Interviewer: A methionine sits on a loop of our target, a PASTA domain-containing protein, facing a 63-residue minibinder.

The target sequence is: MGLFSRKKKVKVDFAAVDSPDKAGALVARGALARVFLVPPQRGGFEGPMNSVYVTPEAAEEKMRCDAEVDELERRGQVSKYACDLEYDENGPSRVARSITVQGKSQDDAVVYSRTVSVW

The starting binder is: QRYNLRAVYDPEDGIQIAELRDRKTGEVYIANYDPNPVPESPDTRTVELDGERFRVRRVREVQ

Computed backbone of the complex, before any changes:
């Protein structure tokens, strides 16, 4: 291996990640991932109202949720998308506590709802 | 961050809507990514998220 002995893994203290700079540094190391609330394929754009930091595992789960909503949309059951972001109740953490992906009908009925827990 | 976020996409409007829930007051505001900014009114405020400024409008409770 070209890498030396023990890979030092950063343990993430989610409560201590209290700025976008700290979160970004952890993304660069692979300890967090940045995801969009509304995926770019649906017209989501970059900016602080559409970006969130989560674990890589939660990012993968959100992608699966988004794919499920995409399938329901292809079947004509979903026409609107919503993604709720909840931060830790009273803490300063910039890492999402949970993300809820929803697919809604044109009449705003929730057809799909899945919550991804992060920490 | 002071706001919990909800991002909404409606393909008929072609506009992504962001809902911001003020974690201190529970009040909900809407930001539109529309290039035409919301005019000043008693129901609006300017919020700053990660150094960027946005004009948002308070949502009245719907029955």
């Amino acid at each position: 291996m070209g890498l030396f002995s023990r890979k030092k893994k950063v343990k993430v203290d989610f409560a201590a990640v209290d700025s976008p700079d700290k979160a970004g540094a952890l993304v660069a190391r692979g300890a967090l991932a940045r995801v969009f609330l509304v995926p770019p394929q649906r017209g989501g754009f970059e900016g602080p109202m559409n970006s969130v930091y989560v674990t890589p595992e939660a990012a993968e789960e959100k992608m699966r949720c988004d794919a499920e909503v995409d399938e329901l949309e292809r079947r004509g059951q979903v026409s609107k998308y919503a993604c709720d972001l909840e931060y830790d109740e009273n803490g300063p953490s910039r890492v999402a506590r949970s993300i809820t992906v929803q697919g809604k009908s044109q009449d705003d009925a929730v057809v799909y709802s899945r919550t991804v827990s992060v920490w | 961050q002071r706001y919990n976020l909800r991002a909404v996409y409606d393909p008929e409007d072609g506009i992504q809507i962001a809902e911001l829930r003020d974690r201190k007051t529970g009040e909900v505001y809407i930001a539109n990514y529309d290039p035409n900014p919301v005019p000043e009114s008693p129901d609006t405020r300017t919020v700053e998220l990660d150094g960027e400024r946005f004009r948002v409008r308070r949502v009245r409770e719907v029955q």

How do they meet?

Designer: That methionine, target M49, lies against the binder's sheet, while the binder's first strand pairs with target Y81, C83 and L85. Every structure and binding outcome here is computed, not measured.

Interviewer: The first step is L5I+P11K. On that strand, binder L5 touches target L37, M49 and L85; in the following loop, P11 touches target S79. Does the pair damage binding?

Designer: It doesn't; predicted binding improves, making this the incumbent, our best design so far. I5 keeps those contacts. K11 forms a salt bridge with target E73 and a backbone hydrogen bond with S79. Replacing proline may extend the strand pairing, though neither mutation is isolated.

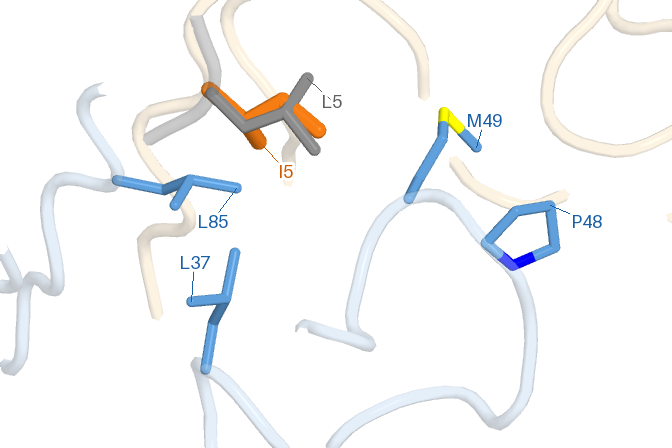
L5I beside target L37, M49 and L85, with the old side chain gray, the new one orange and target residues blue. Dashes in these pictures mark polar contacts in a single prediction; the text counts only contacts that most of the models share.

Interviewer: Binder I5 holds those same contacts, and R6 forms a salt bridge with target D84. Does I5M+R6P improve, impair or maintain binding?

Designer: It likely impairs it severely, and no reliable binding arrangement emerges. Proline may distort the pairing strand while removing the bridge.

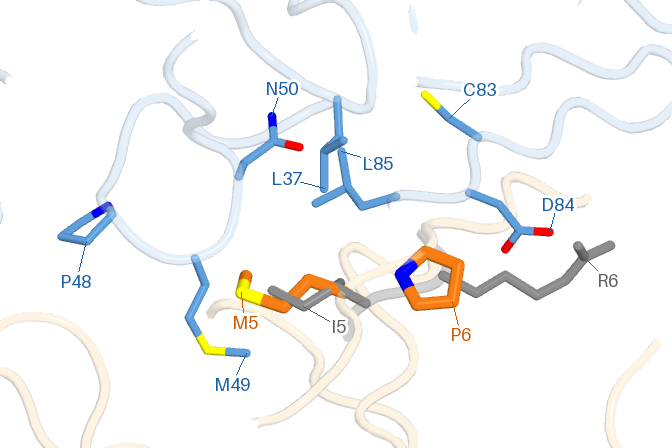
I5M+R6P near target L37, M49, D84 and L85.

Interviewer: Binder N4 hydrogen-bonds to target E86 and the Y87 backbone; fifth-strand E52 touches target P48. What happens with N4F+E52I?

Designer: Predicted binding gets much weaker, and the binder's placement is uncertain. Phenylalanine cannot make asparagine's side-chain hydrogen bonds, which may contribute.

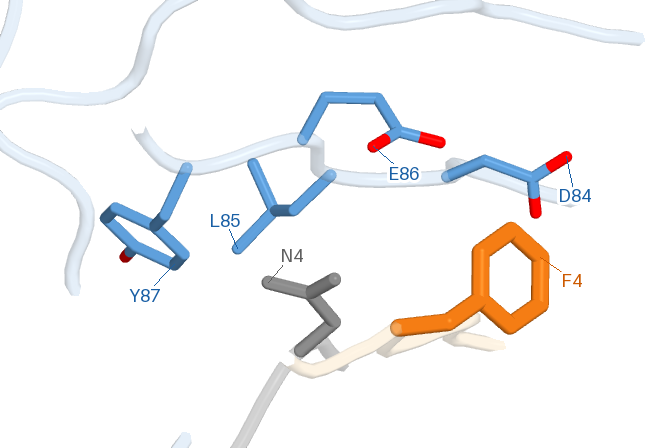
N4F near target E86 and Y87.

Interviewer: Binder A18, on the second strand, touches target M49, and E52 rests against target P48. Is binding gained or reduced with A18F+E52R?

Designer: Neither; the prediction is about level, so the incumbent stays. F18 additionally reaches target N50 and R52 retains P48, without evident net benefit.

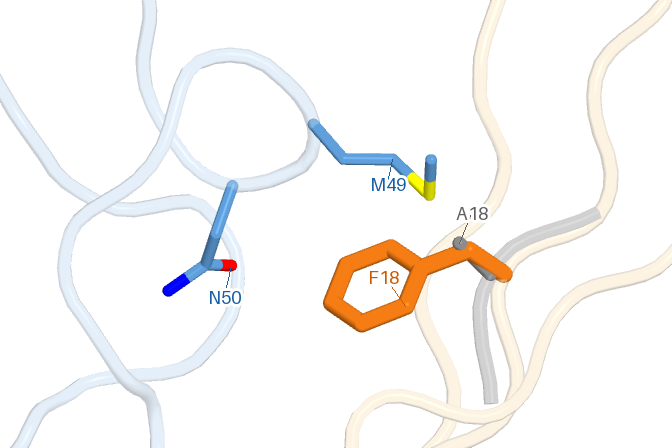
A18F near target M49 and N50.

Interviewer: Binder V8 grazes target V38, Y81 and A82; loop residue R23 hydrogen-bonds to the target backbone at D88 and G91. Is V8F+R23E worth synthesizing for tighter binding?

Designer: No, it is predicted to bind far worse, with no dependable pose. Glutamate cannot donate arginine's hydrogen bonds and might be repelled by that acidic loop.

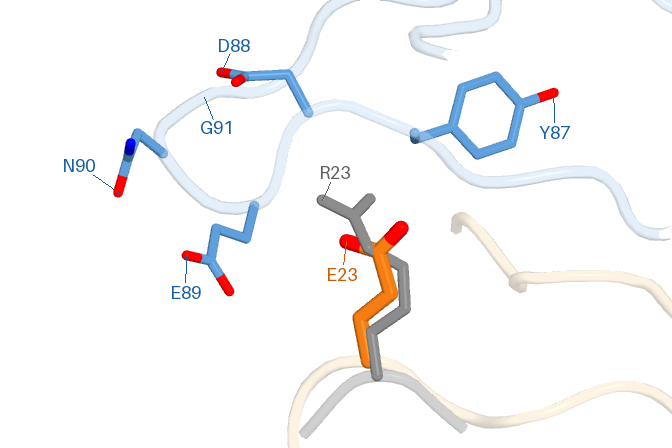
R23E near target D88, E89 and G91.

Interviewer: Binder L20, on the second strand, brushes target M49. Loop residue D50 touches target P20 and P48 and pairs with R94. Does L20F+D50E damage binding?

Designer: It does; predicted binding suffers. The complex is too uncertain to read, but a longer acid or a bulkier ring might fit poorly.

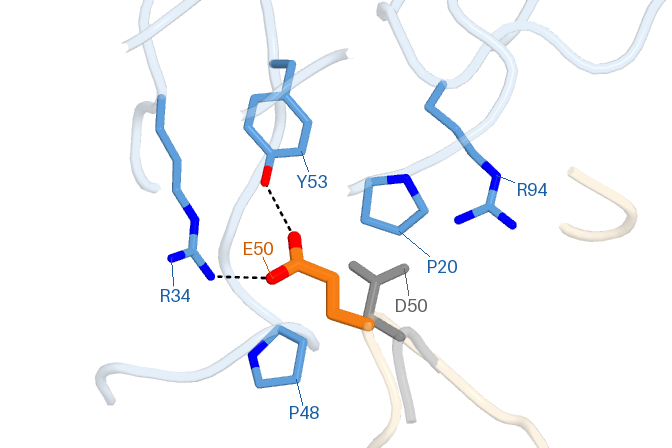
D50E near target P20, P48 and R94.

Interviewer: Binder Y9 touches target R42 and pairs with the Y81 backbone; loop residue E12 skims target S79 and Q106. What is your estimate for Y9W+E12V?

Designer: It likely maintains binding, and isn't kept. W9 adds packing against target V38 and Y81 and a hydrogen bond to the R42 backbone, while V12 meets target Q106. These additions don't explain the flat result.

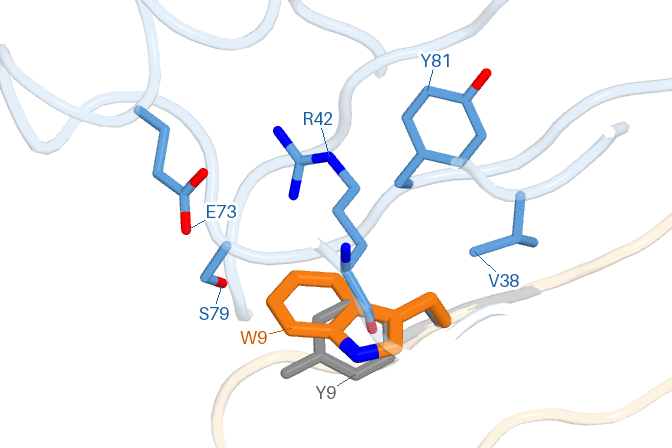
Y9W near target V38, R42 and Y81.

Interviewer: Binder A18 still touches target M49. What happens if we go with A18F alone?

Designer: Predicted binding improves, giving a new incumbent. F18 spans target M49 and N50, and binder L20 now meets M49 as binder Y33 leaves it. The ring plausibly covers the greasy methionine better than alanine does. E52R therefore seems to cancel this gain in the earlier pair.

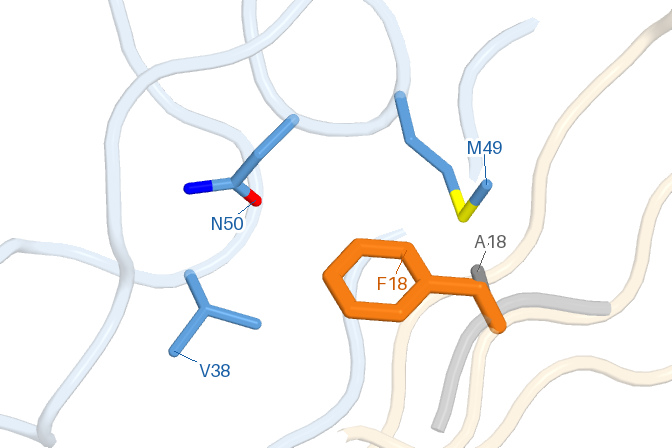
A18F near target V38, M49 and N50.

Interviewer: Binder D50 contacts target P20, P48 and R94; fifth-strand F54 covers target P48 and M49. Is binding gained or reduced with D50A+F54L?

Designer: Reduced, sharply, in the prediction. A50 retains only target P48 and L54 only target M49, which also loses binder I5 and L20. The missing salt bridge and thinner packing could both matter.

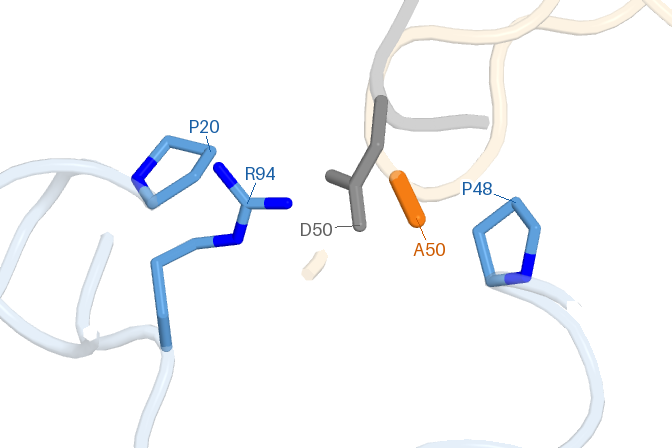
D50A near target P20, P48 and R94.

Interviewer: Binder R6 pairs with target D84 but lies near positively charged K104; loop residue Y33 touches target F45. Is R6Y+Y33M worth synthesizing?

Designer: Yes, likely worth it: predicted binding improves, and it becomes the incumbent. Y6 lies against target A82 and D84 and hydrogen-bonds to K104, while M33 keeps F45. Binder R21 takes over the D84 bridge. Relief of charge repulsion may help, but the credit belongs to the pair.

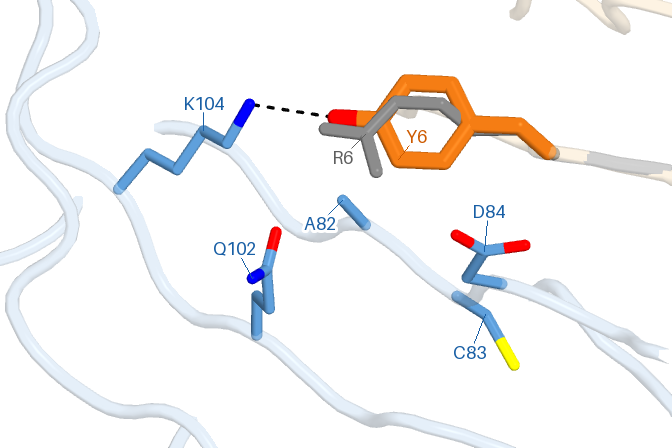
R6Y near target A82, D84 and K104.

Interviewer: Binder A31, on the third strand, touches target M49, and F54 touches target P48 and M49. Does A31Y+F54Y damage binding?

Designer: It doesn't; modelled binding improves, and both mutations are kept. The tyrosines retain those contacts and both reach target F45, with Y54 also hydrogen-bonding to the M49 backbone. Together they probably enclose this hydrophobic loop more fully.

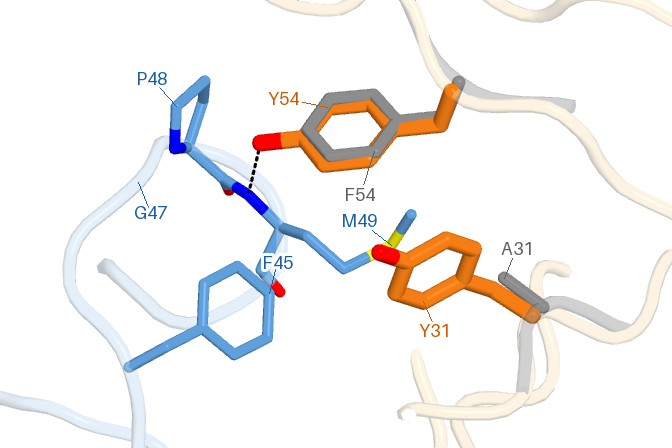
A31Y+F54Y near target F45, P48 and M49.

Interviewer: Binder Q1, at the chain's tip, touches target Y87 and R94; I5 touches target L37 and L85. Does Q1Y+I5F improve, impair or maintain binding?

Designer: It likely impairs it. Y1 gains backbone hydrogen bonds with target D88 and G91, but F5 trades target L37 for Y87, and binder F18 and L20 lose target M49. The added bulk may shift the binder away from the methionine.

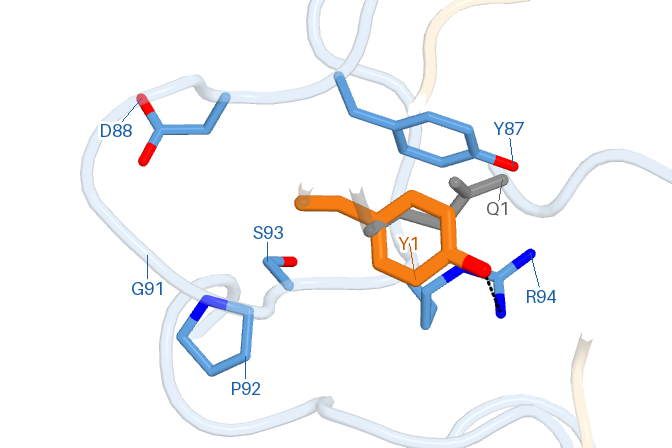
Q1Y near target Y87, D88, G91 and R94, with the old binder laid onto the new pose.

Interviewer: Binder Y6 contacts target A82, D84 and K104; second-strand Q16 hydrogen-bonds to the target's G43 backbone. What happens with Y6R+Q16L?

Designer: Nothing really; predicted binding is roughly unchanged, so the incumbent stands. R6 regains its bridge to target D84, again near K104, and L16 touches target V38 and G43. Either the effects offset each other, or tyrosine matters little here.

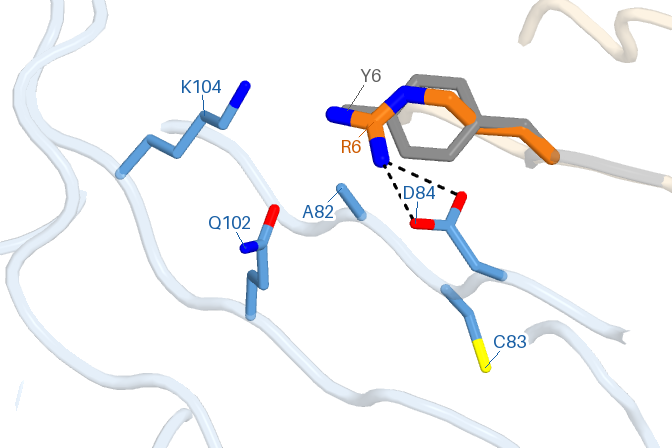
Y6R near target D84 and K104.

Interviewer: Binder R23 bonds to the backbone of target D88 and G91; the binder's own V38, in a loop, makes no lasting contact. Is binding gained or reduced with R23K+V38L?

Designer: Neither, by the prediction, and the pair is dropped. K23 keeps both bonds and touches target E89, while L38 stays uninvolved. Lysine, also a positive hydrogen-bond donor, seems an adequate substitute.

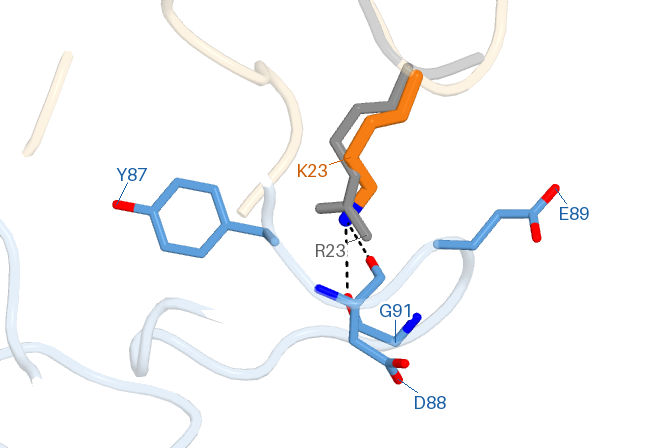
R23K near target D88, E89 and G91.

Interviewer: Binder Q1 rests against target Y87 and R94. Is Q1M worth synthesizing for tighter binding?

Designer: Probably not; computed binding looks unchanged, and glutamine stays. M1 touches the same residues, suggesting that the amide is dispensable.

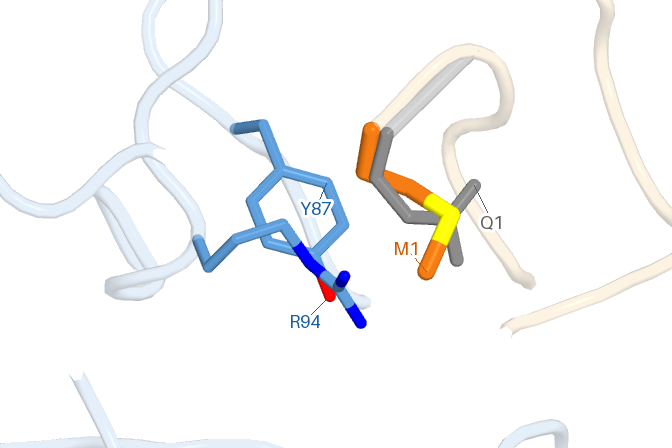
Q1M near target Y87 and R94.

Interviewer: With binder Q1 on target Y87 and R94, and R23 on target D88 and G91, does combining Q1M+R23K damage binding?

Designer: It doesn't; predicted binding is stable, and the incumbent remains. M1 adds backbone bonds with target P92 and S93 and K23 touches target E89, while binder D10 loses its hydrogen bond to target Q106. These changes apparently amount to little.

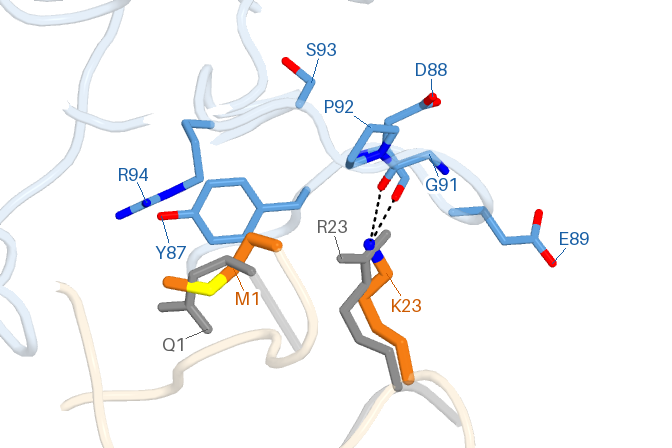
Q1M+R23K near target Y87, D88, P92, S93 and R94.

Interviewer: Binder V8 lightly brushes target Y81 and A82, and E12 now touches target Q106. What do you estimate for V8F+E12A?

Designer: It likely maintains binding, and isn't adopted. F8 meets target K80, while A12 scarcely reaches target Q106. Tolerance of F8 points toward R23E as the cause of the earlier large drop, although the surrounding sequence differs.

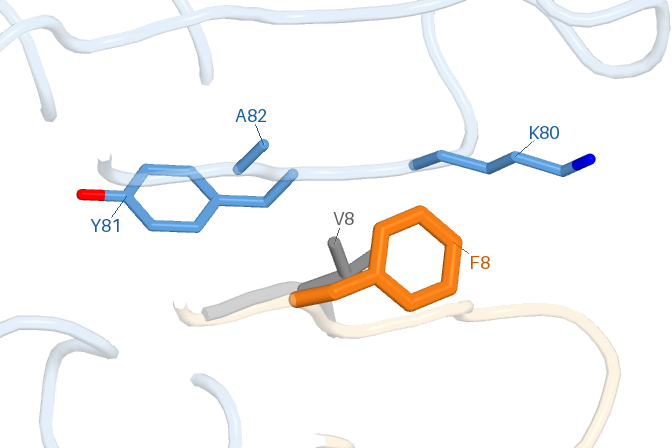
V8F near target K80, Y81 and A82.

Interviewer: Which design comes out best?

Designer: The one carrying L5I+R6Y+P11K+A18F+A31Y+Y33M+F54Y. It is predicted to bind far better than the start, with a confidently modelled interface.

Its sequence is: QRYNIYAVYDKEDGIQIFELRDRKTGEVYIYNMDPNPVPESPDTRTVELDGERYRVRRVREVQ

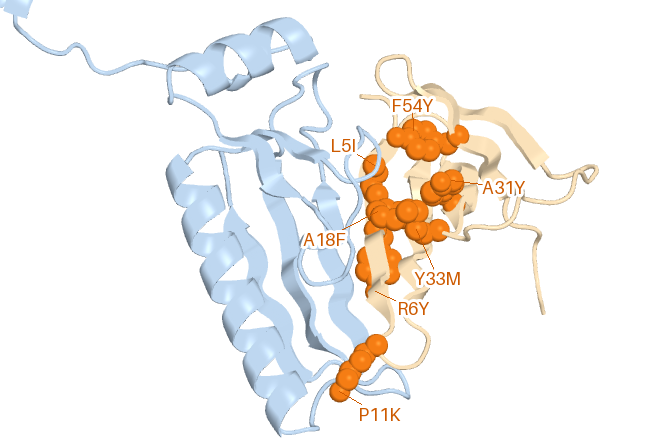
The final complex, with the target pale blue, the binder pale orange and side chains that differ from the start as orange spheres.

Interviewer: So what does this target want from a binder?

Designer: The predictions favor a strand paired along target S79 to L85, with a branched aliphatic residue at binder position 5. They also favor aromatic cover over target F45, P48 and M49, from binder F18, Y31 and Y54, although only F18 shows its benefit in isolation.

Around that core, they favor keeping binder N4 for hydrogen bonding, D50 opposite target R94, and arginine or lysine at position 23 beside the target's acidic loop. The warnings all come from paired mutations: avoid proline within the pairing strand, an acid at 23, rings at 1 and 5 together, and trimming 50 and 54 together. Extra contacts at the rim often leave predicted binding where it is.